# Mutating a nanobody against a UrcA family protein

The target is a UrcA family protein from Burkholderiales: MEAVSVQYMKIKSGLVWAGLWWALVPHANAVIGPYPTIRVKELPDPLRSVWVELKPEMTPMSHCAVAFDSHTDGEKMLIRCSIHIKMSAEGERRAMRYCEEKRAEKNIKAPCRLVQE

The starting binder is a 118-residue nanobody: QVQLQESGGGLVQAGGSLRLSCAASGSISKSDDMGWYRQAPGKEREFVAAINFVDQAKYADSVKGRFTISRDNAKNTVYLQMNSLKPEDTAVYYCAVGSGFRLRGAYWGQGTQVTVSS

The site on the target combines helical residues (Pro46, Leu47, Val50, Glu53, Leu54, Lys102), a strand from Met77 to Arg80, and a loop from Thr72 to Glu75. Numbering runs sequentially along each chain, without an antibody scheme.

All structures and outcomes here are computed predictions, untested by experiment. Every mutation is in the binder, and each mutant is compared with the parent sequence, meaning the best design so far.

## The CDR1 and CDR3 contacts

What does Lys30Ser do in CDR1? The mutant ranks far higher and becomes the parent sequence. Lysine lay against the target's Glu75, whereas serine hydrogen-bonds to target Asp73 and the backbone of Gly74, and rests against that glycine. A short polar side chain seems to suit this loop, where glycine leaves the backbone accessible.

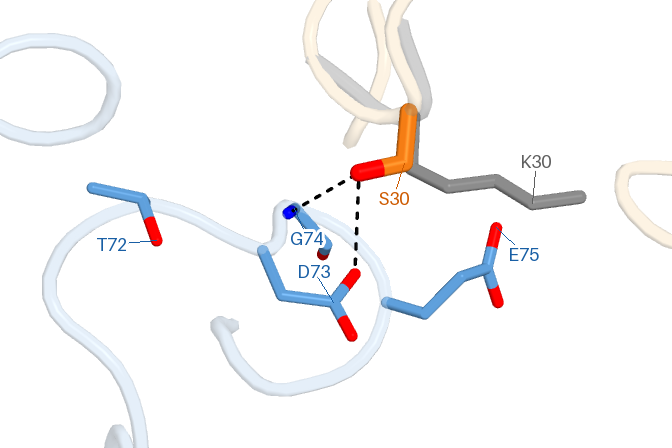
Lys30Ser beside target Thr72 to Glu75, with the old binder laid onto the new pose, the old side chain gray, the new one orange and target residues blue. These views use one predicted model apiece and draw its polar contacts as dashes; some don't hold up in repeat predictions, and the text doesn't count them.

How does Gly100Arg fare in CDR3? It is predicted to be strongly deleterious. Glycine only grazed the target's Glu53, and with arginine no reliable pose emerges. Despite the nearby negative charge, the loop may need glycine's small size or flexibility.

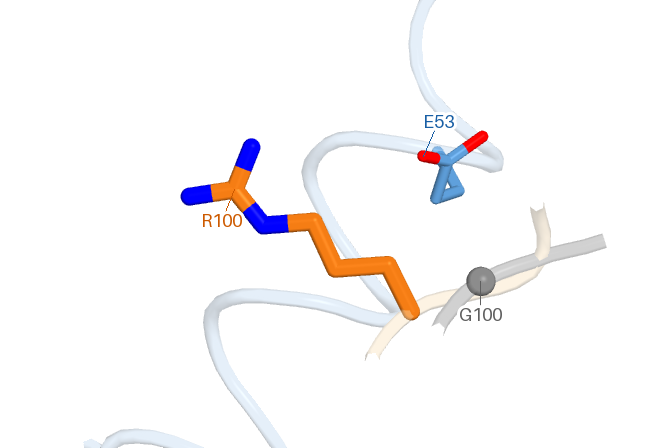
Gly100Arg with target Glu53.

What happens with Ser31Ile + Asp55Glu? The modelled interaction gets stronger, and both mutations are carried forward. Isoleucine keeps serine's contact with target Pro46, offering a more hydrophobic surface. In CDR2, Asp55 scarcely reached target Lys102 in the parent sequence, while the longer glutamate forms a salt bridge. Either or both could account for the gain.

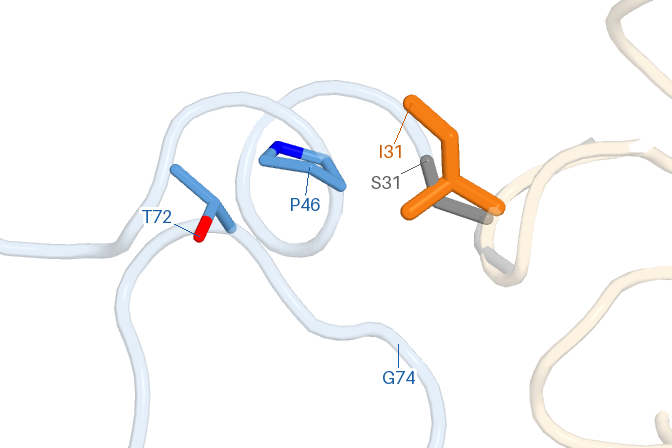
Ser31Ile with target Pro46, Thr72 and Gly74.

Is Ser30Gly expected to help or hurt? It is expected to hurt badly. Serine's hydrogen bond and packing with target Gly74 dwindle to a faint contact, and the pose shifts. This suggests that serine supplies an anchor, beyond simply being small.

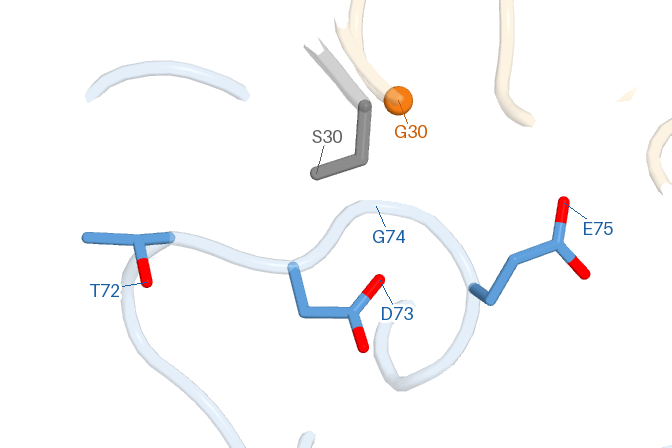
Ser30Gly with target Thr72 to Glu75.

Where does Ile31Phe rank? It ranks lower. Isoleucine sat on target Pro46, but phenylalanine meets target Val50, Leu54, Ile79 and Cys81 in a different pose. The ring may be too bulky for the original arrangement.

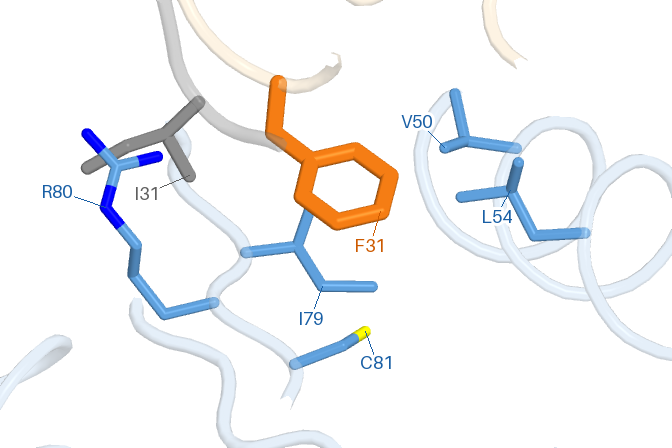
Ile31Phe near target Val50, Leu54, Ile79 and Cys81, with the old binder laid onto the new pose.

What follows from Phe101Leu in CDR3? The modelled interaction gets weaker. Both residues lie against target Glu53 and make a backbone hydrogen bond to it. Elsewhere, binder Phe53 gains contact with target Leu47, and binder Lys58 loses its salt bridge to target Glu57. The flat ring may cover this helix better than leucine does.

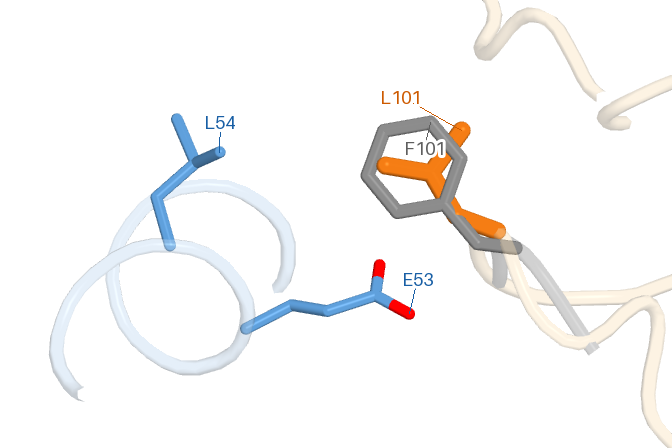
Phe101Leu with target Glu53 and Leu54.

## CDR2 and the neighbouring loops

How does Phe53Tyr + Lys58Leu compare? It ranks far lower, with no dependable pose. The binder's Phe53 sat among target Pro46, Val50, Gly74 and Met77, and Lys58 paired with target Glu57. Adding a hydroxyl in that largely nonpolar patch or removing the charge could be costly, but the two effects cannot be separated.

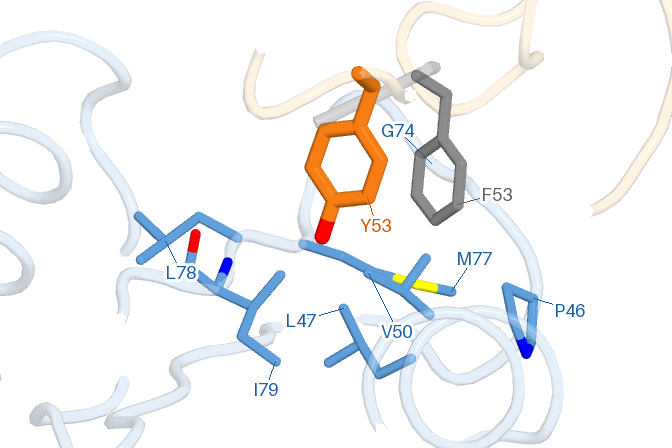
Phe53Tyr with target Pro46, Leu47, Val50, Gly74 and Met77 to Ile79.

What is predicted for Ile31Pro + Asn52Gly? The pair is expected to hurt greatly. Isoleucine contacted target Pro46 and asparagine just brushed target Val50, but the mutant cannot be placed with confidence. Proline restricts a backbone and glycine loosens it, so either might disturb its loop.

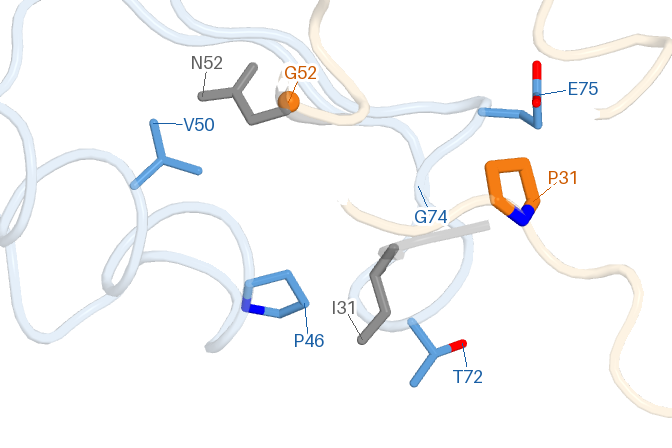
Ile31Pro + Asn52Gly near target Pro46, Val50 and Gly74, with the mutant laid onto the earlier pose.

What does Gly100Lys do? The modelled interaction gets much weaker. Where glycine skimmed target Glu53, lysine only skims Ser49 and Glu53, forming no salt bridge. The binder's neighbouring Phe101 also loses its backbone hydrogen bond to that glutamate. As with arginine, a long side chain may distort CDR3.

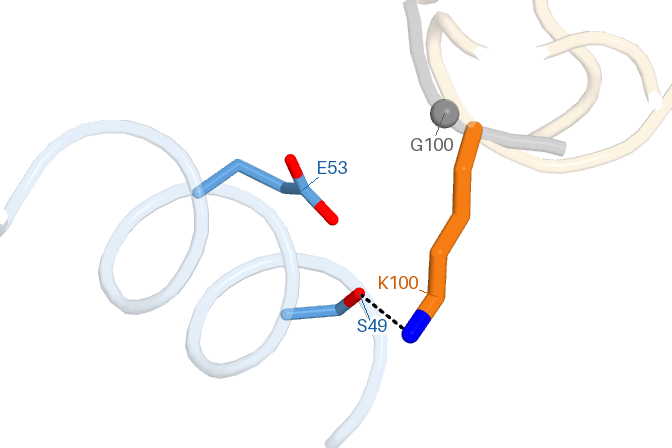
Gly100Lys with target Ser49 and Glu53.

How does Phe53Trp fare? This mutant ranks lower. Tryptophan keeps all of phenylalanine's partners and adds target Leu47, while binder Glu55 gains a salt bridge to target Arg80. However, binder Val54 loses contact with target Leu78, and framework Asn73 stops packing against target Glu75. The larger ring may displace its neighbours.

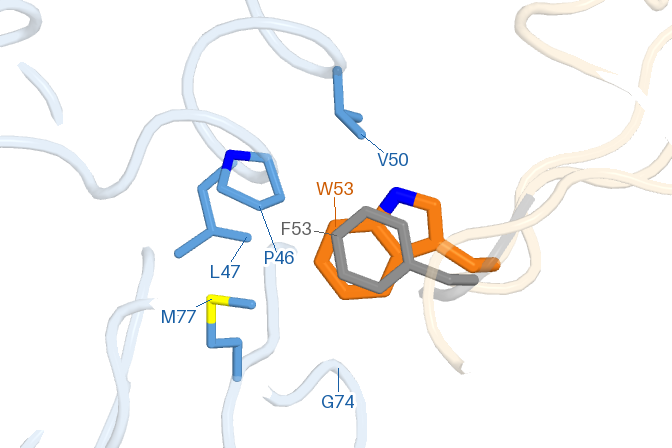
Phe53Trp with target Pro46, Leu47, Val50, Gly74 and Met77.

What about Phe53Trp + Lys58Glu? The combination is predicted to be severely deleterious, and it yields no credible pose. Tryptophan alone cost less, which implicates Lys58Glu, at least in this pairing. The lysine formed a salt bridge with target Glu57, which a glutamate would plausibly repel.

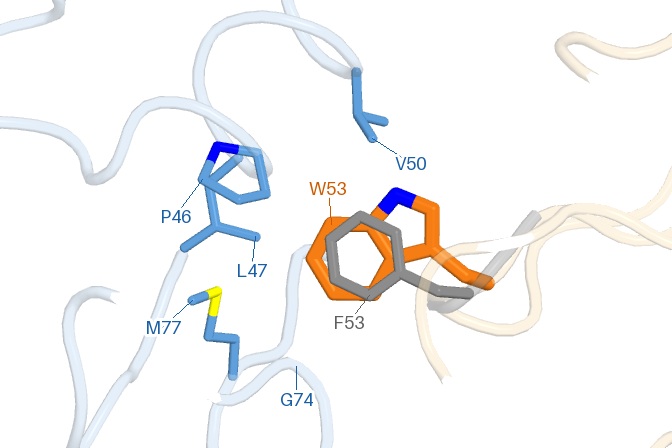
The Phe53Trp mutation of the pair, with target Pro46, Leu47, Val50, Gly74 and Met77.

Where does Asn52Arg rank? It ranks far lower. Asparagine hardly met target Val50, whereas arginine lies against it, hydrogen-bonds to target Ser49 and forms a salt bridge with target Glu53. But the pose shifts: binder Ser30 loses its hydrogen bond to target Gly74, and binder Ile31 and Phe53 both leave target Pro46. The new contacts apparently cannot replace those anchors.

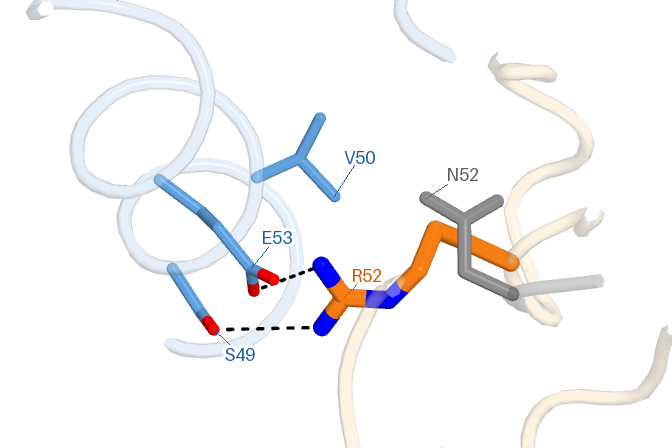
Asn52Arg with target Ser49, Val50 and Glu53.

## The patch around the target's Pro46

What is the effect of Ile31Leu? It is predicted to be about neutral, and the parent sequence keeps isoleucine. Both side chains rest on target Pro46, which seems to accept either aliphatic shape.

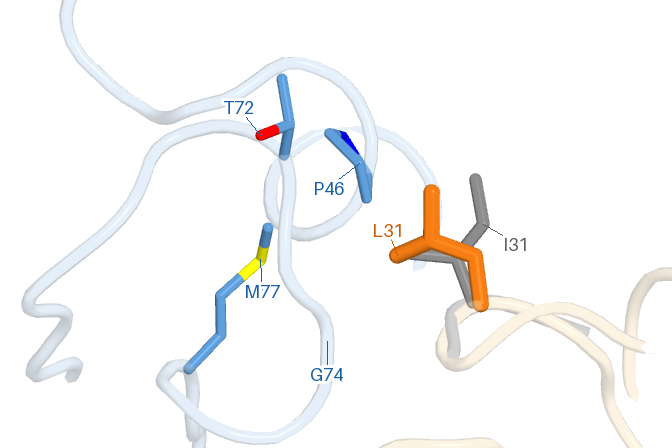
Ile31Leu with target Pro46, Thr72, Gly74 and Met77.

How does Phe53Asp compare? It is expected to hurt severely, leaving no trustworthy pose. A short, charged side chain is probably a poor substitute for the ring that covered target Pro46, Val50, Gly74 and Met77, since burying a charge strips away its water.

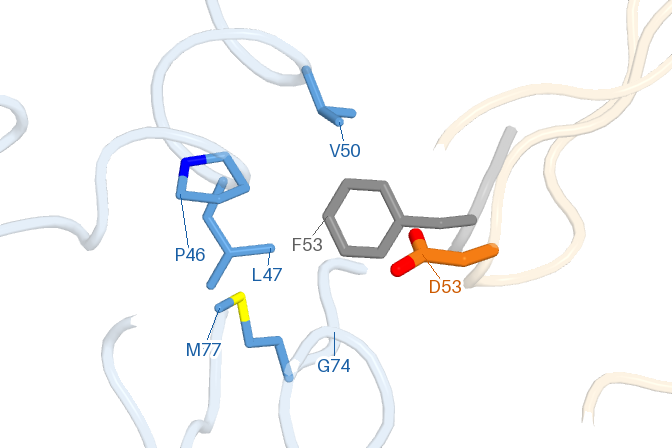
Phe53Asp near target Pro46, Val50, Gly74 and Met77, with the mutant laid onto the earlier pose.

What happens with Phe53His? The mutant ranks far lower and has no convincing placement. Histidine is aromatic, but smaller and more polar than phenylalanine. The same target patch therefore appears to need hydrophobic surface as well as a ring.

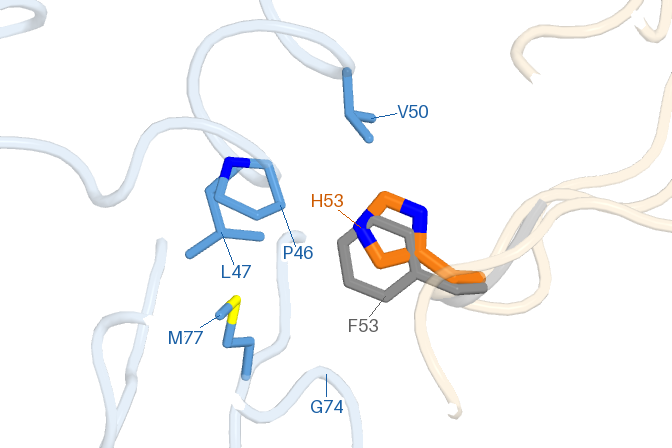
Phe53His near target Pro46, Val50, Gly74 and Met77, with the mutant laid onto the earlier pose.

## The target's helix face and strand

Is Phe101Lys expected to help or hurt? It is expected to hurt a great deal. Phenylalanine packed against target Glu53 and hydrogen-bonded to it through the backbone, while lysine gives no reliable pose. An opposite charge seemingly cannot stand in for the ring's packing.

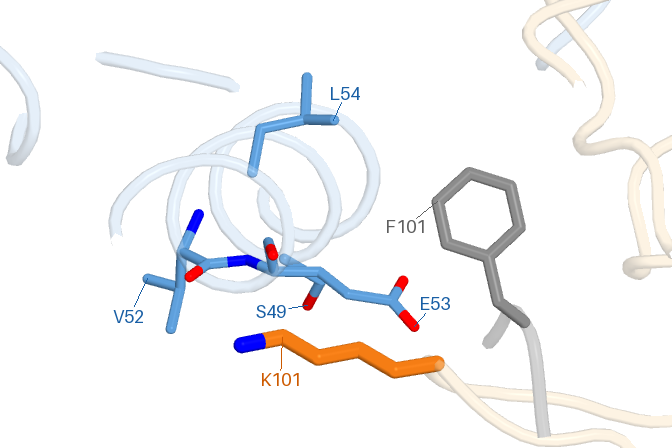
Phe101Lys near target Ser49, Val52, Glu53 and Leu54, with the mutant laid onto the earlier pose.

What does Val54Thr do in CDR2? It is predicted to be beneficial and joins the parent sequence. Threonine keeps valine's packing on target Leu78 and Ile79 and its backbone hydrogen bond to Arg80, but gives up Val50. Binder Arg104 gains a salt bridge to target Glu53, while binder Lys58 loses its own to Glu57. The shared branched shape probably preserves the fit along the strand, though the local contacts do not explain the gain.

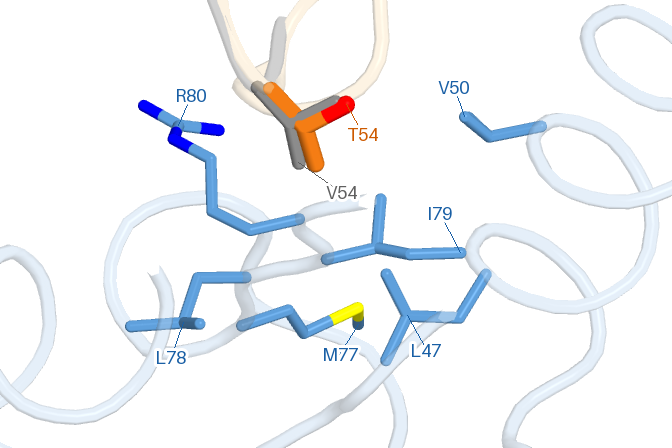
Val54Thr with target Val50 and Met77 to Arg80.

How does Ser99Asp fare in CDR3? It ranks far lower, without a dependable pose. Serine had no consistent contact with the target, so contacts offer no explanation. The new charge might alter the loop's shape.

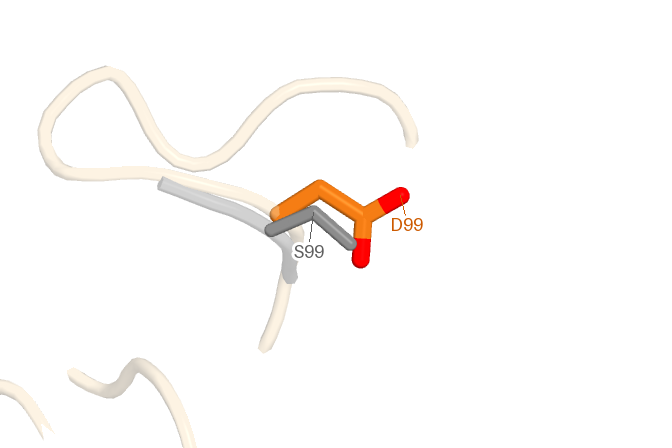
Ser99Asp, with the mutant laid onto the earlier pose and no target residue near enough to draw.

What follows from Phe101Tyr? The modelled interaction gets weaker. Tyrosine retains phenylalanine's packing and backbone hydrogen bond with target Glu53 but loses target Leu54. The pose shifts, and binder Gln56 also leaves that leucine. The added hydroxyl may fit poorly beside this nonpolar residue.

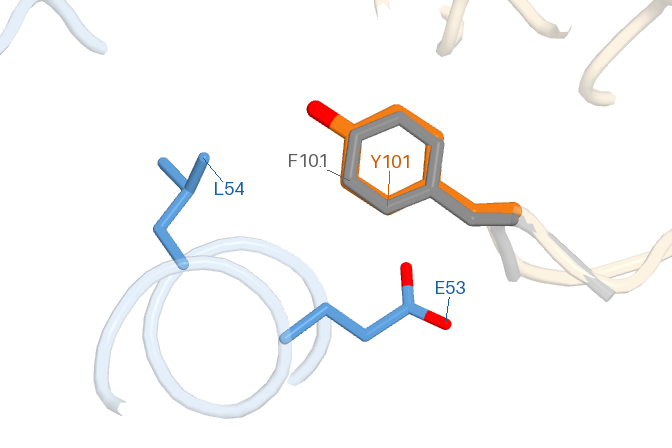
Phe101Tyr with target Glu53 and Leu54.

## What this target wants from a binder

The best design carries Lys30Ser + Ser31Ile + Val54Thr + Asp55Glu and ranks far higher than the start, with a confidently predicted interface: QVQLQESGGGLVQAGGSLRLSCAASGSISSIDDMGWYRQAPGKEREFVAAINFTEQAKYADSVKGRFTISRDNAKNTVYLQMNSLKPEDTAVYYCAVGSGFRLRGAYWGQGTQVTVSS

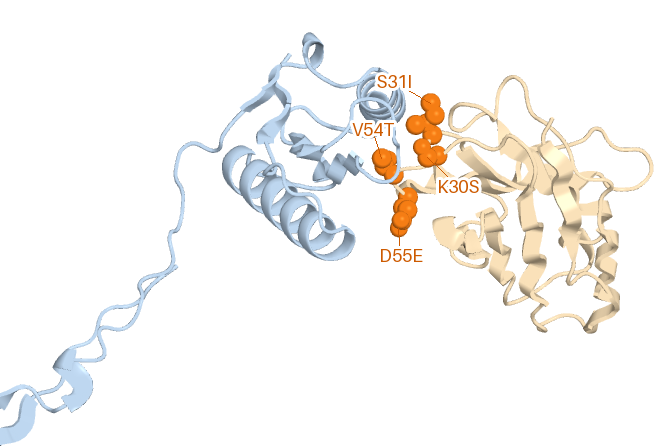
The final complex, with the target pale blue, the binder pale orange and side chains that differ from the start as orange spheres.

In CDR1, the predictions favor serine at 30, hydrogen-bonding to the target's Asp73 and Gly74, and isoleucine or leucine at 31 against target Pro46. Framework Asn73 adds a hydrogen bond to target Glu75.

In CDR2, they favor phenylalanine at 53 for the target's Pro46, Val50, Gly74 and Met77, and threonine at 54 along the strand. Binder Glu55 pairs with target Lys102, though its benefit was never isolated, and binder Gln56 contacts target Leu54 and the backbone of Ile79. In CDR3, they favor glycine at 100 and phenylalanine at 101 against target Glu53 and Leu54, with binder Arg104 supplying a salt bridge to that glutamate.

The predictions argue against replacing either binder phenylalanine, even with a similar ring, and against glycine at 30, phenylalanine at 31, or new charges at 52, 99 and 100. Extra contacts are not expected to help when they displace those already holding the pose.